# Antibody variants against Bsr6656 protein

The target, Bsr6656 protein: MLVIINGEQREVASVSVDALLSELDYEGTHFAIALNYDVVPKSRWAETSLKAGDEIEIITPRQGG

The starting antibody Fv, with each chain numbered sequentially: VH: EVQLVQSGAEVKKPGSSVKVSCKASGGSFSSYAISWVRQAPGQGLEWMGAIDVKRGRTNYAQKFQGRVTITADESTSTAYMELSSLRSEDTAVYYCARVVPGSPPLDYWGQGTLVTVSS VL: NFMLTQPHSVSESPGKTVTISCTRSSGDIGDEDVQWYQQRPGSAPTTVIYEDNKRPSGVPDRFSGSIDSSSNSASLTISGLKTEDEADYYCQSLDTSLIEDIFGGGTKLTVL

The predicted pose of the binder on its target:
């Protein structure tokens, strides 16, 4: 299904936030996840479903220098 | 086995800067995030910031924004924390700690570096 | 921005059980993982609990962690207390509004 990740369209197979982070091979620390402008706490990543057209933001602080 | 070895104790004057090093041995340095945590004498732990070495991203605690710079050198497997405009309340032991996805956060700690700020 | 509040000190006799609380001031304690660190005098901290209730390898099962949503708190429970458990203990969780690690103020455990 097609979703938007950090402003870019991407085809993904995952149906949950938790699975999406695994599919993206995301290994970052100290970040937050927003789904359609609402923060999704880590405790809810596995139960939070994705659908086509969803906008996901991996929120990080200012990139270092 | 991962080890984090920090630079030696420093005595600094108010208004100066300090740069503490944290050399990692064992494992792949580029897969680490390195966190910096300080502890004033007799006080608790205070998180200062971290660097995601693989991505080159830094994250600073708001309290230290503008005074702290965290960097890493992959060729020497060394992380650095520089704190500027030092004050007496910056007297503390400064720790580096490893953060690896999929393991306990802050699971390996350096031995600590005492920085004393006095006139 | 939230704070994690711990009792300043707790004490108990060898062989007994102690519980150290960690209360979150705003938002839900269950939203982000809670870690617990042990620090002996003159030493760096070590992790005794991560992801609310998991133990790293080498940490004895008499250390346990729990979450209580009704009091908005986490707890570290140490059963079968030993004199070697005498240390300072810190809880920690992530503040996603600023993306910062927040530590509790620390608890001195005395084993008498």
């Amino acid at each position: 299904m097609l979703v938007i990740i950090n402003g870019e369209q991407r085809e993904v197979a995952s149906v949950s936030v938790d699975a999406l982070l695994s599919e993206l091979d995301y290994e970052g620390t100290h970040f937050a996840i927003a789904l359609n402008y609402d923060v999704v706490p880590k405790s809810r990543w596995a139960e939070t479903s994705l659908k086509a057209g969803d906008e996901i933001e991996i929120i990080t602080p200012r990139q270092g220098g | 086995e991962v080890q984090l070895v920090q630079s030696g104790a420093e005595v600094k004057k108010p208004g100066s800067s300090v740069k503490v090093s944290c050399k990692a041995s064992g494992g792949s340095f580029s897969s680490y995030a390195i966190s910096w945590v300080r502890q004033a004498p007799g006080q608790g732990l205070e998180w200062m910031g971290a660097i995601d070495v693989k991505r080159g991203r830094t994250n600073y605690a708001q309290k230290f924004q503008g005074r702290v710079t965290i960097t890493a050198d992959e060729s020497t497997s060394t992380a650095y924390m520089e704190l500027s405009s030092l004050r007496s309340e910056d007297t503390a032991v400064y720790y580096c700690a490893r953060v690896v996805p999929g393991s306990p956060p802050l699971d390996y700690w350096g031995q600590g570096t005492l920085v004393t700020v006095s006139s | 921005n939230f704070m994690l509040t711990q009792p300043h000190s707790v004490s108990e006799s060898p062989g007994k059980t102690v519980t150290i609380s960690c209360t979150r001031s705003s938002g839900d304690i269950g939203d982000e993982d809670v870690q617990w660190y042990q620090q002996r005098p003159g030493s760096a901290p070590t992790t005794v609990i991560y992801e609310d209730n998991k133990r790293p390898s080498g940490v004895p099962d008499r250390f346990s962690g729990s979450i209580d949503s009704s009091s908005n708190s986490a707890s570290l429970t140490i059963s079968g207390l030993k004199t070697e458990d005498e240390a300072d203990y810190y809880c920690q969780s992530l503040d996603t509004s600023l993306i910062e690690d927040i530590f509790g103020g620390g608890t001195k455990l005395t084993v008498l």

All structures and binding outcomes here come from a model's prediction of each variant's interface, not from measurement.

## Heavy-chain A33G + heavy-chain R55S + light-chain I99L

What happens when CDR-H1 and CDR-H2 side chains shrink while a CDR-L3 isoleucine becomes leucine?

Predicted affinity decreases, so the start remains the running best. Light-chain Ile99 rests against target His30, Ile59, Thr60 and Pro61, while heavy-chain Ala33 and Arg55 only graze the target. The model cannot place the candidate reliably, and no single change can be blamed.

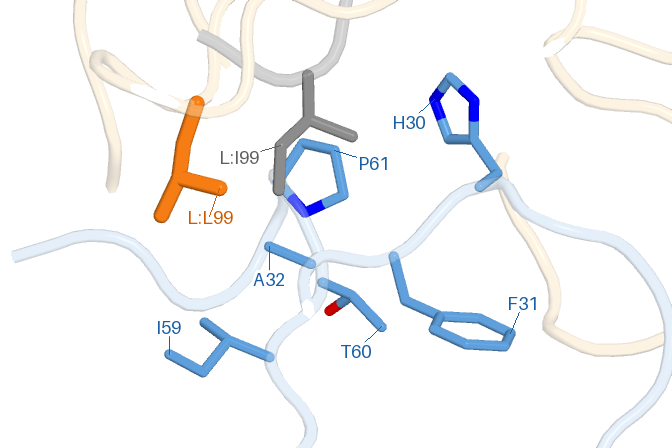
Light-chain I99L by target His30 and Pro61, with the old side chain gray, the new one orange and target residues blue. In every panel, a dashed line is a polar contact in that particular model; the discussion ignores those that don't recur across predictions.

## Heavy-chain D52I

How does isoleucine compare with aspartate in CDR-H2?

By the model, this candidate is far less likely to bind. Heavy-chain Asp52 only brushes target Gly28 and Thr29, and the isoleucine version has no dependable structure to inspect. The site may need a small polar group.

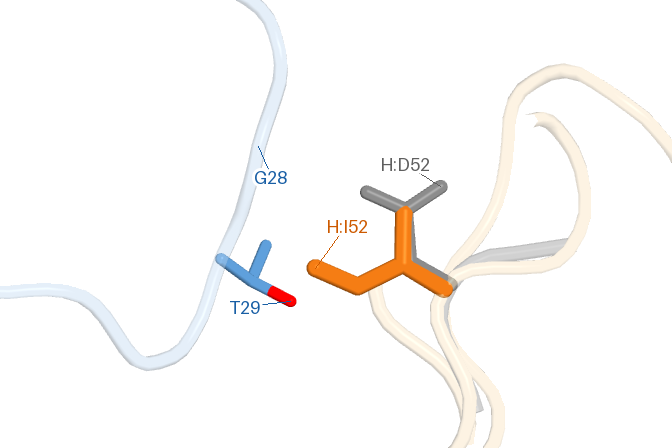
Heavy-chain D52I beside target Gly28 and Thr29.

## Heavy-chain G102L

What does giving a CDR-H3 glycine a leucine side chain do?

It increases predicted affinity, and the change is carried forward. Glycine has no stable contact, whereas leucine lies against target Tyr26 and Phe31, and its backbone hydrogen-bonds to target Gly28 and Lys42. Covering those aromatic rings with a nonpolar group plausibly drives the gain.

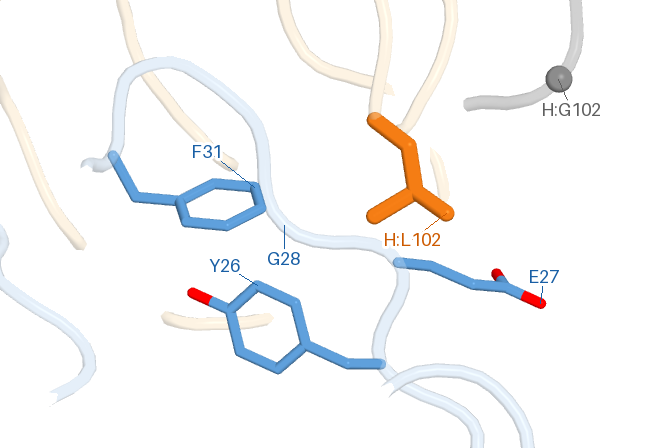
Heavy-chain G102L among target Tyr26, Gly28 and Phe31.

## Heavy-chain P104N

And if a proline two residues along becomes asparagine?

Predicted affinity increases greatly, making this the running best. Where proline has no consistent partner, asparagine sits against target His30 and hydrogen-bonds to its backbone. Its amide can donate hydrogen bonds, which proline cannot, and that probably suits the exposed backbone.

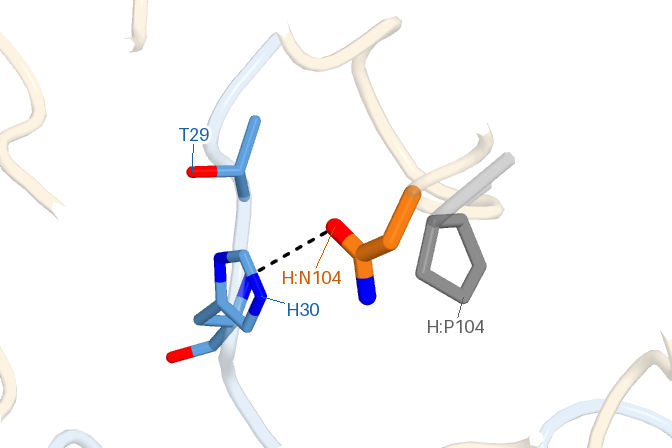
Heavy-chain P104N near target Thr29 and His30.

## Heavy-chain N59S

Does shortening a CDR-H2 asparagine to serine matter?

Predicted affinity is essentially unchanged, and asparagine stays. Serine keeps the contact with target Pro61 but drops the hydrogen bond to the target's His30 backbone, so that bond appears dispensable.

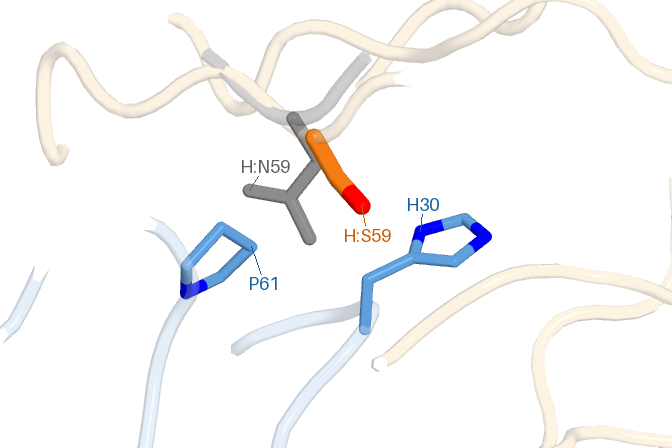
Heavy-chain N59S with target His30 and Pro61.

## Light-chain I99S

How does serine fare in place of the CDR-L3 isoleucine?

The model makes binding much less likely. Serine still meets target His30 and Pro61, even hydrogen-bonding to the His30 backbone, but loses target Phe31. Heavy-chain Asn104 also stops pressing on target His30. A new polar bond apparently cannot replace nonpolar bulk here.

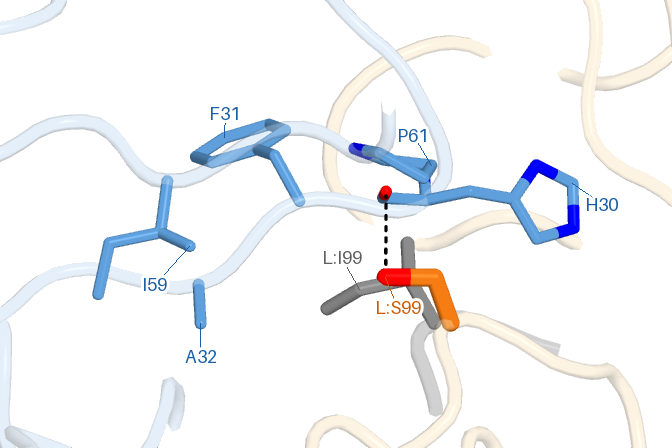
Light-chain I99S amid target His30, Phe31 and Pro61.

## Light-chain L98I

What about exchanging the neighboring leucine for its isomer?

The candidate is about as likely to bind, by the model, and is not kept. Leucine only skims target Pro61 and isoleucine makes no lasting contact, so little seems to be at stake.

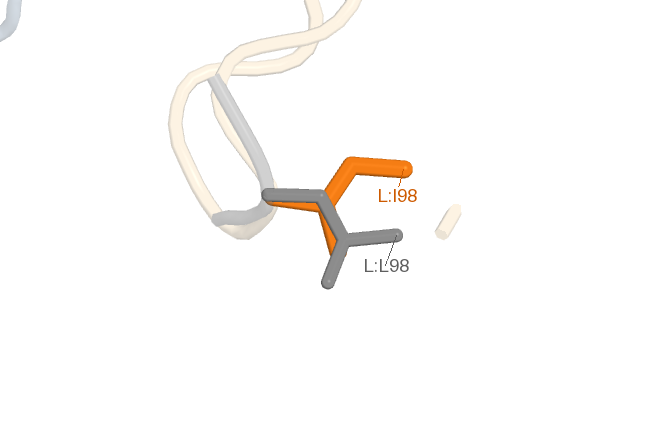
Light-chain L98I, with no target residue near enough to draw.

## Heavy-chain N104Q

What follows from lengthening the CDR-H3 asparagine by one carbon?

Predicted affinity decreases. Glutamine loses asparagine's hydrogen bond to the target's His30 backbone and only grazes target His30 and Phe31. Both side chains end in an amide, so reach and geometry probably make the difference.

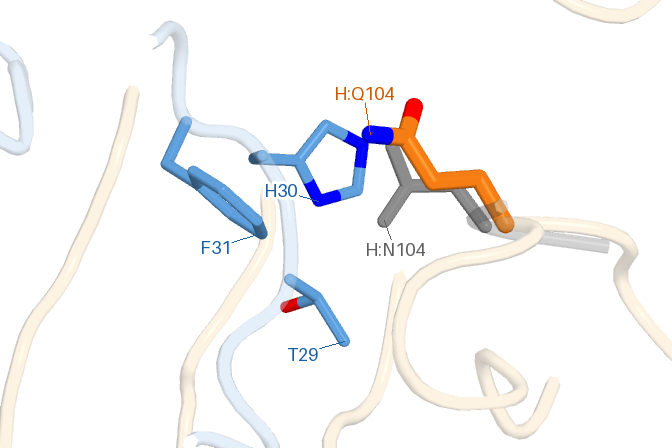
Heavy-chain N104Q beside target Thr29, His30 and Phe31.

## Heavy-chain V100P

How does CDR-H3 respond to proline in place of valine?

Predicted affinity drops steeply. Either residue makes only glancing contact with target Thr29, so direct contacts do not explain the result. Proline restricts the backbone and removes its amide hydrogen, which may disturb the loop.

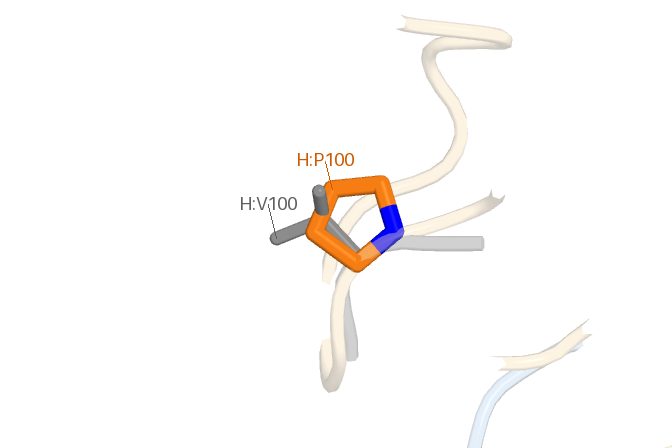
Heavy-chain V100P, with no target residue close enough to show.

## Light-chain D31Y

Can tyrosine stand in for an aspartate in CDR-L1?

With tyrosine, the antibody is less likely to bind, by the model. Contact with target Pro41 and backbone hydrogen bonds to target Lys42 and Ser43 all persist, leaving the decrease unexplained. Negative charge may be useful near target Lys42 and Arg44.

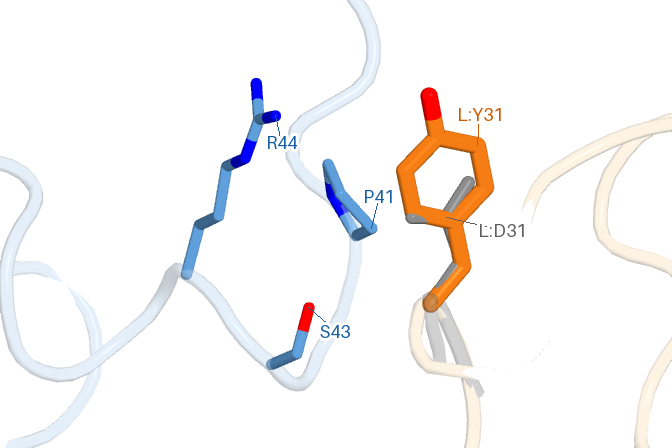
Light-chain D31Y near target Pro41, Ser43 and Arg44.

## Heavy-chain N59R

What if the CDR-H2 asparagine becomes arginine?

Predicted affinity decreases sharply. Asparagine sits by target His30 and Pro61, but with arginine the model finds no trustworthy arrangement of the complex. Since serine is tolerated, added size or charge is a likelier cause than a missing hydrogen bond.

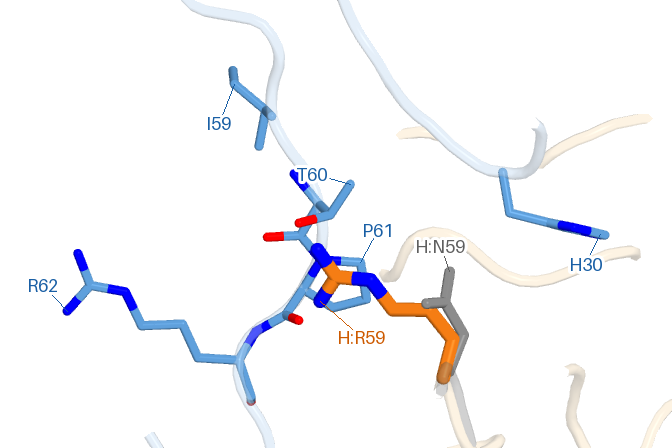
Heavy-chain N59R with target His30, Pro61 and Arg62.

## Heavy-chain P101G

What comes of trading a rigid CDR-H3 proline for flexible glycine?

Binding becomes far less likely in the model. Proline leans on target Glu27, while glycine merely brushes target Thr29, and heavy-chain Leu102 loses its backbone hydrogen bond with target Gly28. The proline ring probably holds its neighbor in position.

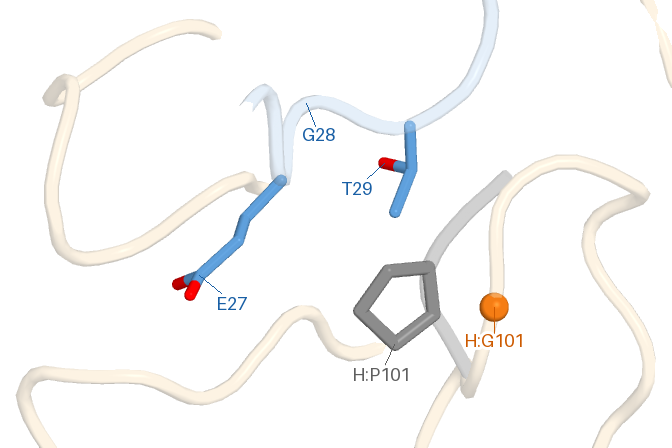
Heavy-chain P101G alongside target Glu27, Gly28 and Thr29.

## Heavy-chain A33G + light-chain L94F + light-chain I99L

How do two earlier changes fare together with a phenylalanine in CDR-L3?

Predicted affinity increases, and all three enter the running best. Light-chain Phe94 settles against target His30 and Phe31, rings that the former leucine hardly reaches. Light-chain Leu99 gives up target His30, keeps Phe31 and Pro61, and adds Ile59 and Thr60. Heavy-chain Gly33 touches target Thr29 less than alanine does, while heavy-chain Asp52 and Arg55 gain hydrogen bonds to the target backbone at Thr29 and Glu27, respectively.

Aromatic packing may help, but no change is isolated: the first candidate shares two of them, yet differs at several other positions.

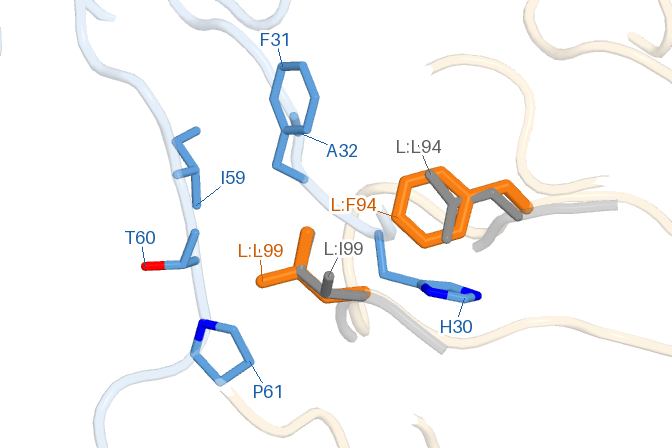
Light-chain L94F + I99L among target His30, Phe31, Ile59 and Pro61.

## Light-chain D31E

Does a longer acidic side chain in CDR-L1 make a difference?

Predicted affinity holds level, and aspartate is retained. Glutamate makes the same contacts with target Pro41, Lys42 and Ser43. Taken with the tyrosine result, this suggests that charge matters more than exact length.

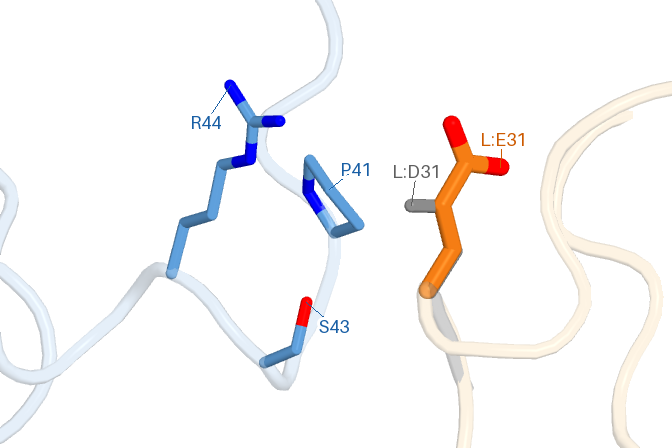
Light-chain D31E beside target Pro41, Ser43 and Arg44.

## Light-chain D33G

What happens when another CDR-L1 aspartate loses its side chain?

The model finds binding about equally likely, so the running best stands. The salt bridge to target Lys42 disappears, while heavy-chain Lys54 forms one with target Asp25. Either the new pair compensates or the old one contributes little.

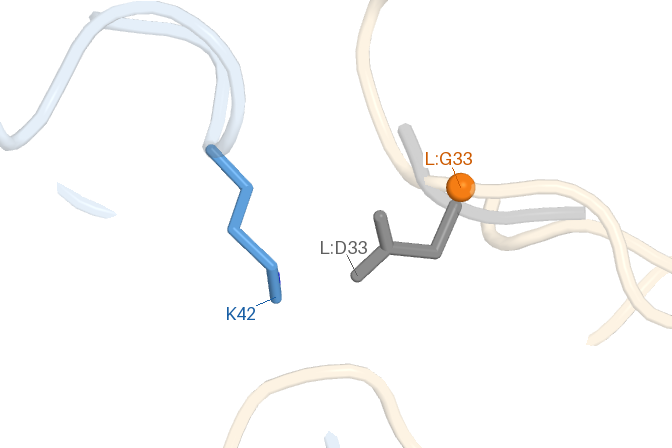
Light-chain D33G next to target Lys42.

## Heavy-chain V99Y

How does tyrosine compare with valine near the start of CDR-H3?

It brings a large decrease in predicted affinity. Valine fits against target Thr29 and His30, but tyrosine keeps only His30. Heavy-chain Asp52 and Asn59 lose their hydrogen bonds to the target backbone, and heavy-chain Arg55 leaves target Tyr26. The larger ring may push the target loop away from CDR-H2.

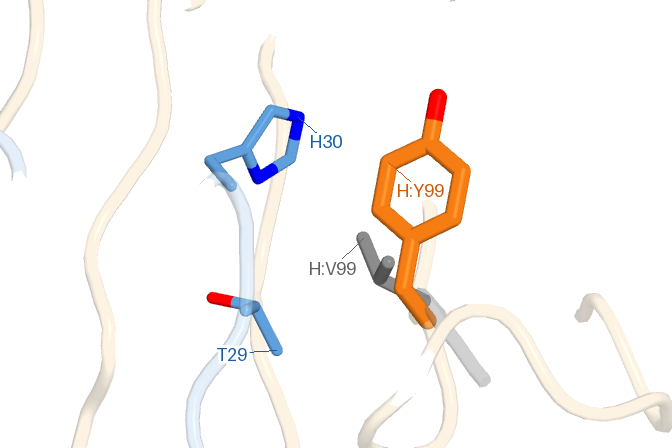
Heavy-chain V99Y by target Thr29 and His30.

## Heavy-chain A50H + heavy-chain L102H + light-chain T96W

What is the effect of adding rings to CDR-H2, CDR-H3 and CDR-L3 at once?

The candidate is less likely to bind, by the model. Heavy-chain His50 presses on target His30, which alanine scarcely touches, as heavy-chain Trp47 and Asn59 lose hold of it. Heavy-chain His102 keeps leucine's contacts, adding target Trp45 and a hydrogen bond to the target's Tyr26 backbone. Light-chain Trp96 meets target Val39 instead of Ala32. Crowding or burial of polar groups may outweigh the additions, but the three effects cannot be separated.

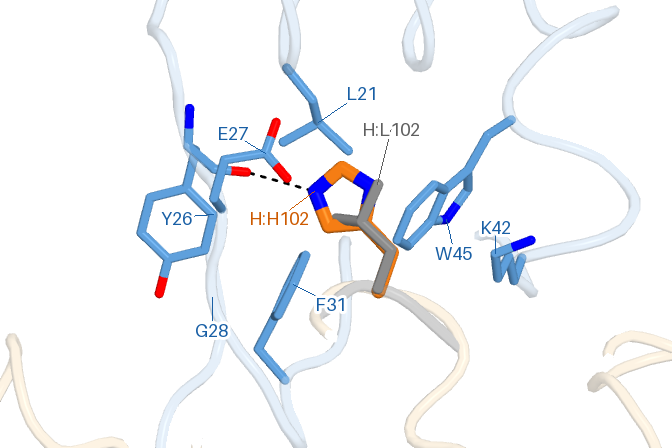
Heavy-chain L102H amid target Tyr26, Phe31 and Trp45.

## Light-chain L99W

What does tryptophan do in place of this CDR-L3 leucine?

Predicted affinity falls markedly. Tryptophan retains target Phe31, Ile59, Thr60 and Pro61 and adds a hydrogen bond to the Ile59 backbone, so the contacts do not account for the fall. Its bulk may strain the fit.

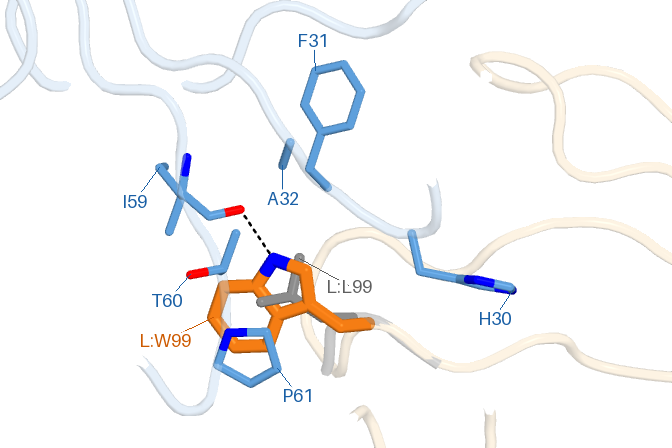
Light-chain L99W with target Phe31, Ile59, Thr60 and Pro61.

## What the predictions favor

The overall best carries heavy-chain A33G + G102L + P104N and light-chain L94F + I99L, and by the model it is far more likely to bind than the start.

Its sequence: VH: EVQLVQSGAEVKKPGSSVKVSCKASGGSFSSYGISWVRQAPGQGLEWMGAIDVKRGRTNYAQKFQGRVTITADESTSTAYMELSSLRSEDTAVYYCARVVPLSNPLDYWGQGTLVTVSS VL: NFMLTQPHSVSESPGKTVTISCTRSSGDIGDEDVQWYQQRPGSAPTTVIYEDNKRPSGVPDRFSGSIDSSSNSASLTISGLKTEDEADYYCQSFDTSLLEDIFGGGTKLTVL

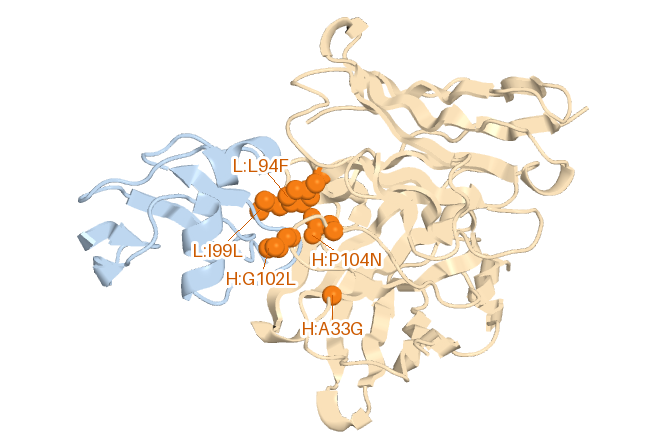
The whole final complex, with the target pale blue, the binder pale orange and side chains that differ from the start as orange spheres.

The predictions favor a close fit around the target loop from Tyr26 to Phe31, especially His30. In the heavy chain, that means compact Val99, rigid Pro101, nonpolar Leu102, the short amide of Asn104 and polar Asp52. In the light chain, they favor a medium aliphatic side chain at position 99, spanning target Phe31 and Pro61, and an acidic one at position 31, whose backbone pairs with target Lys42 and Ser43. Aromatic light-chain Phe94 is supported only in combination.

They argue against bulky residues at heavy-chain positions 59 and 99, proline at heavy-chain 100, glycine at heavy-chain 101, and either a small polar or a very large side chain at light-chain 99. Suitable size and loop shape appear to count for more than an extra hydrogen bond.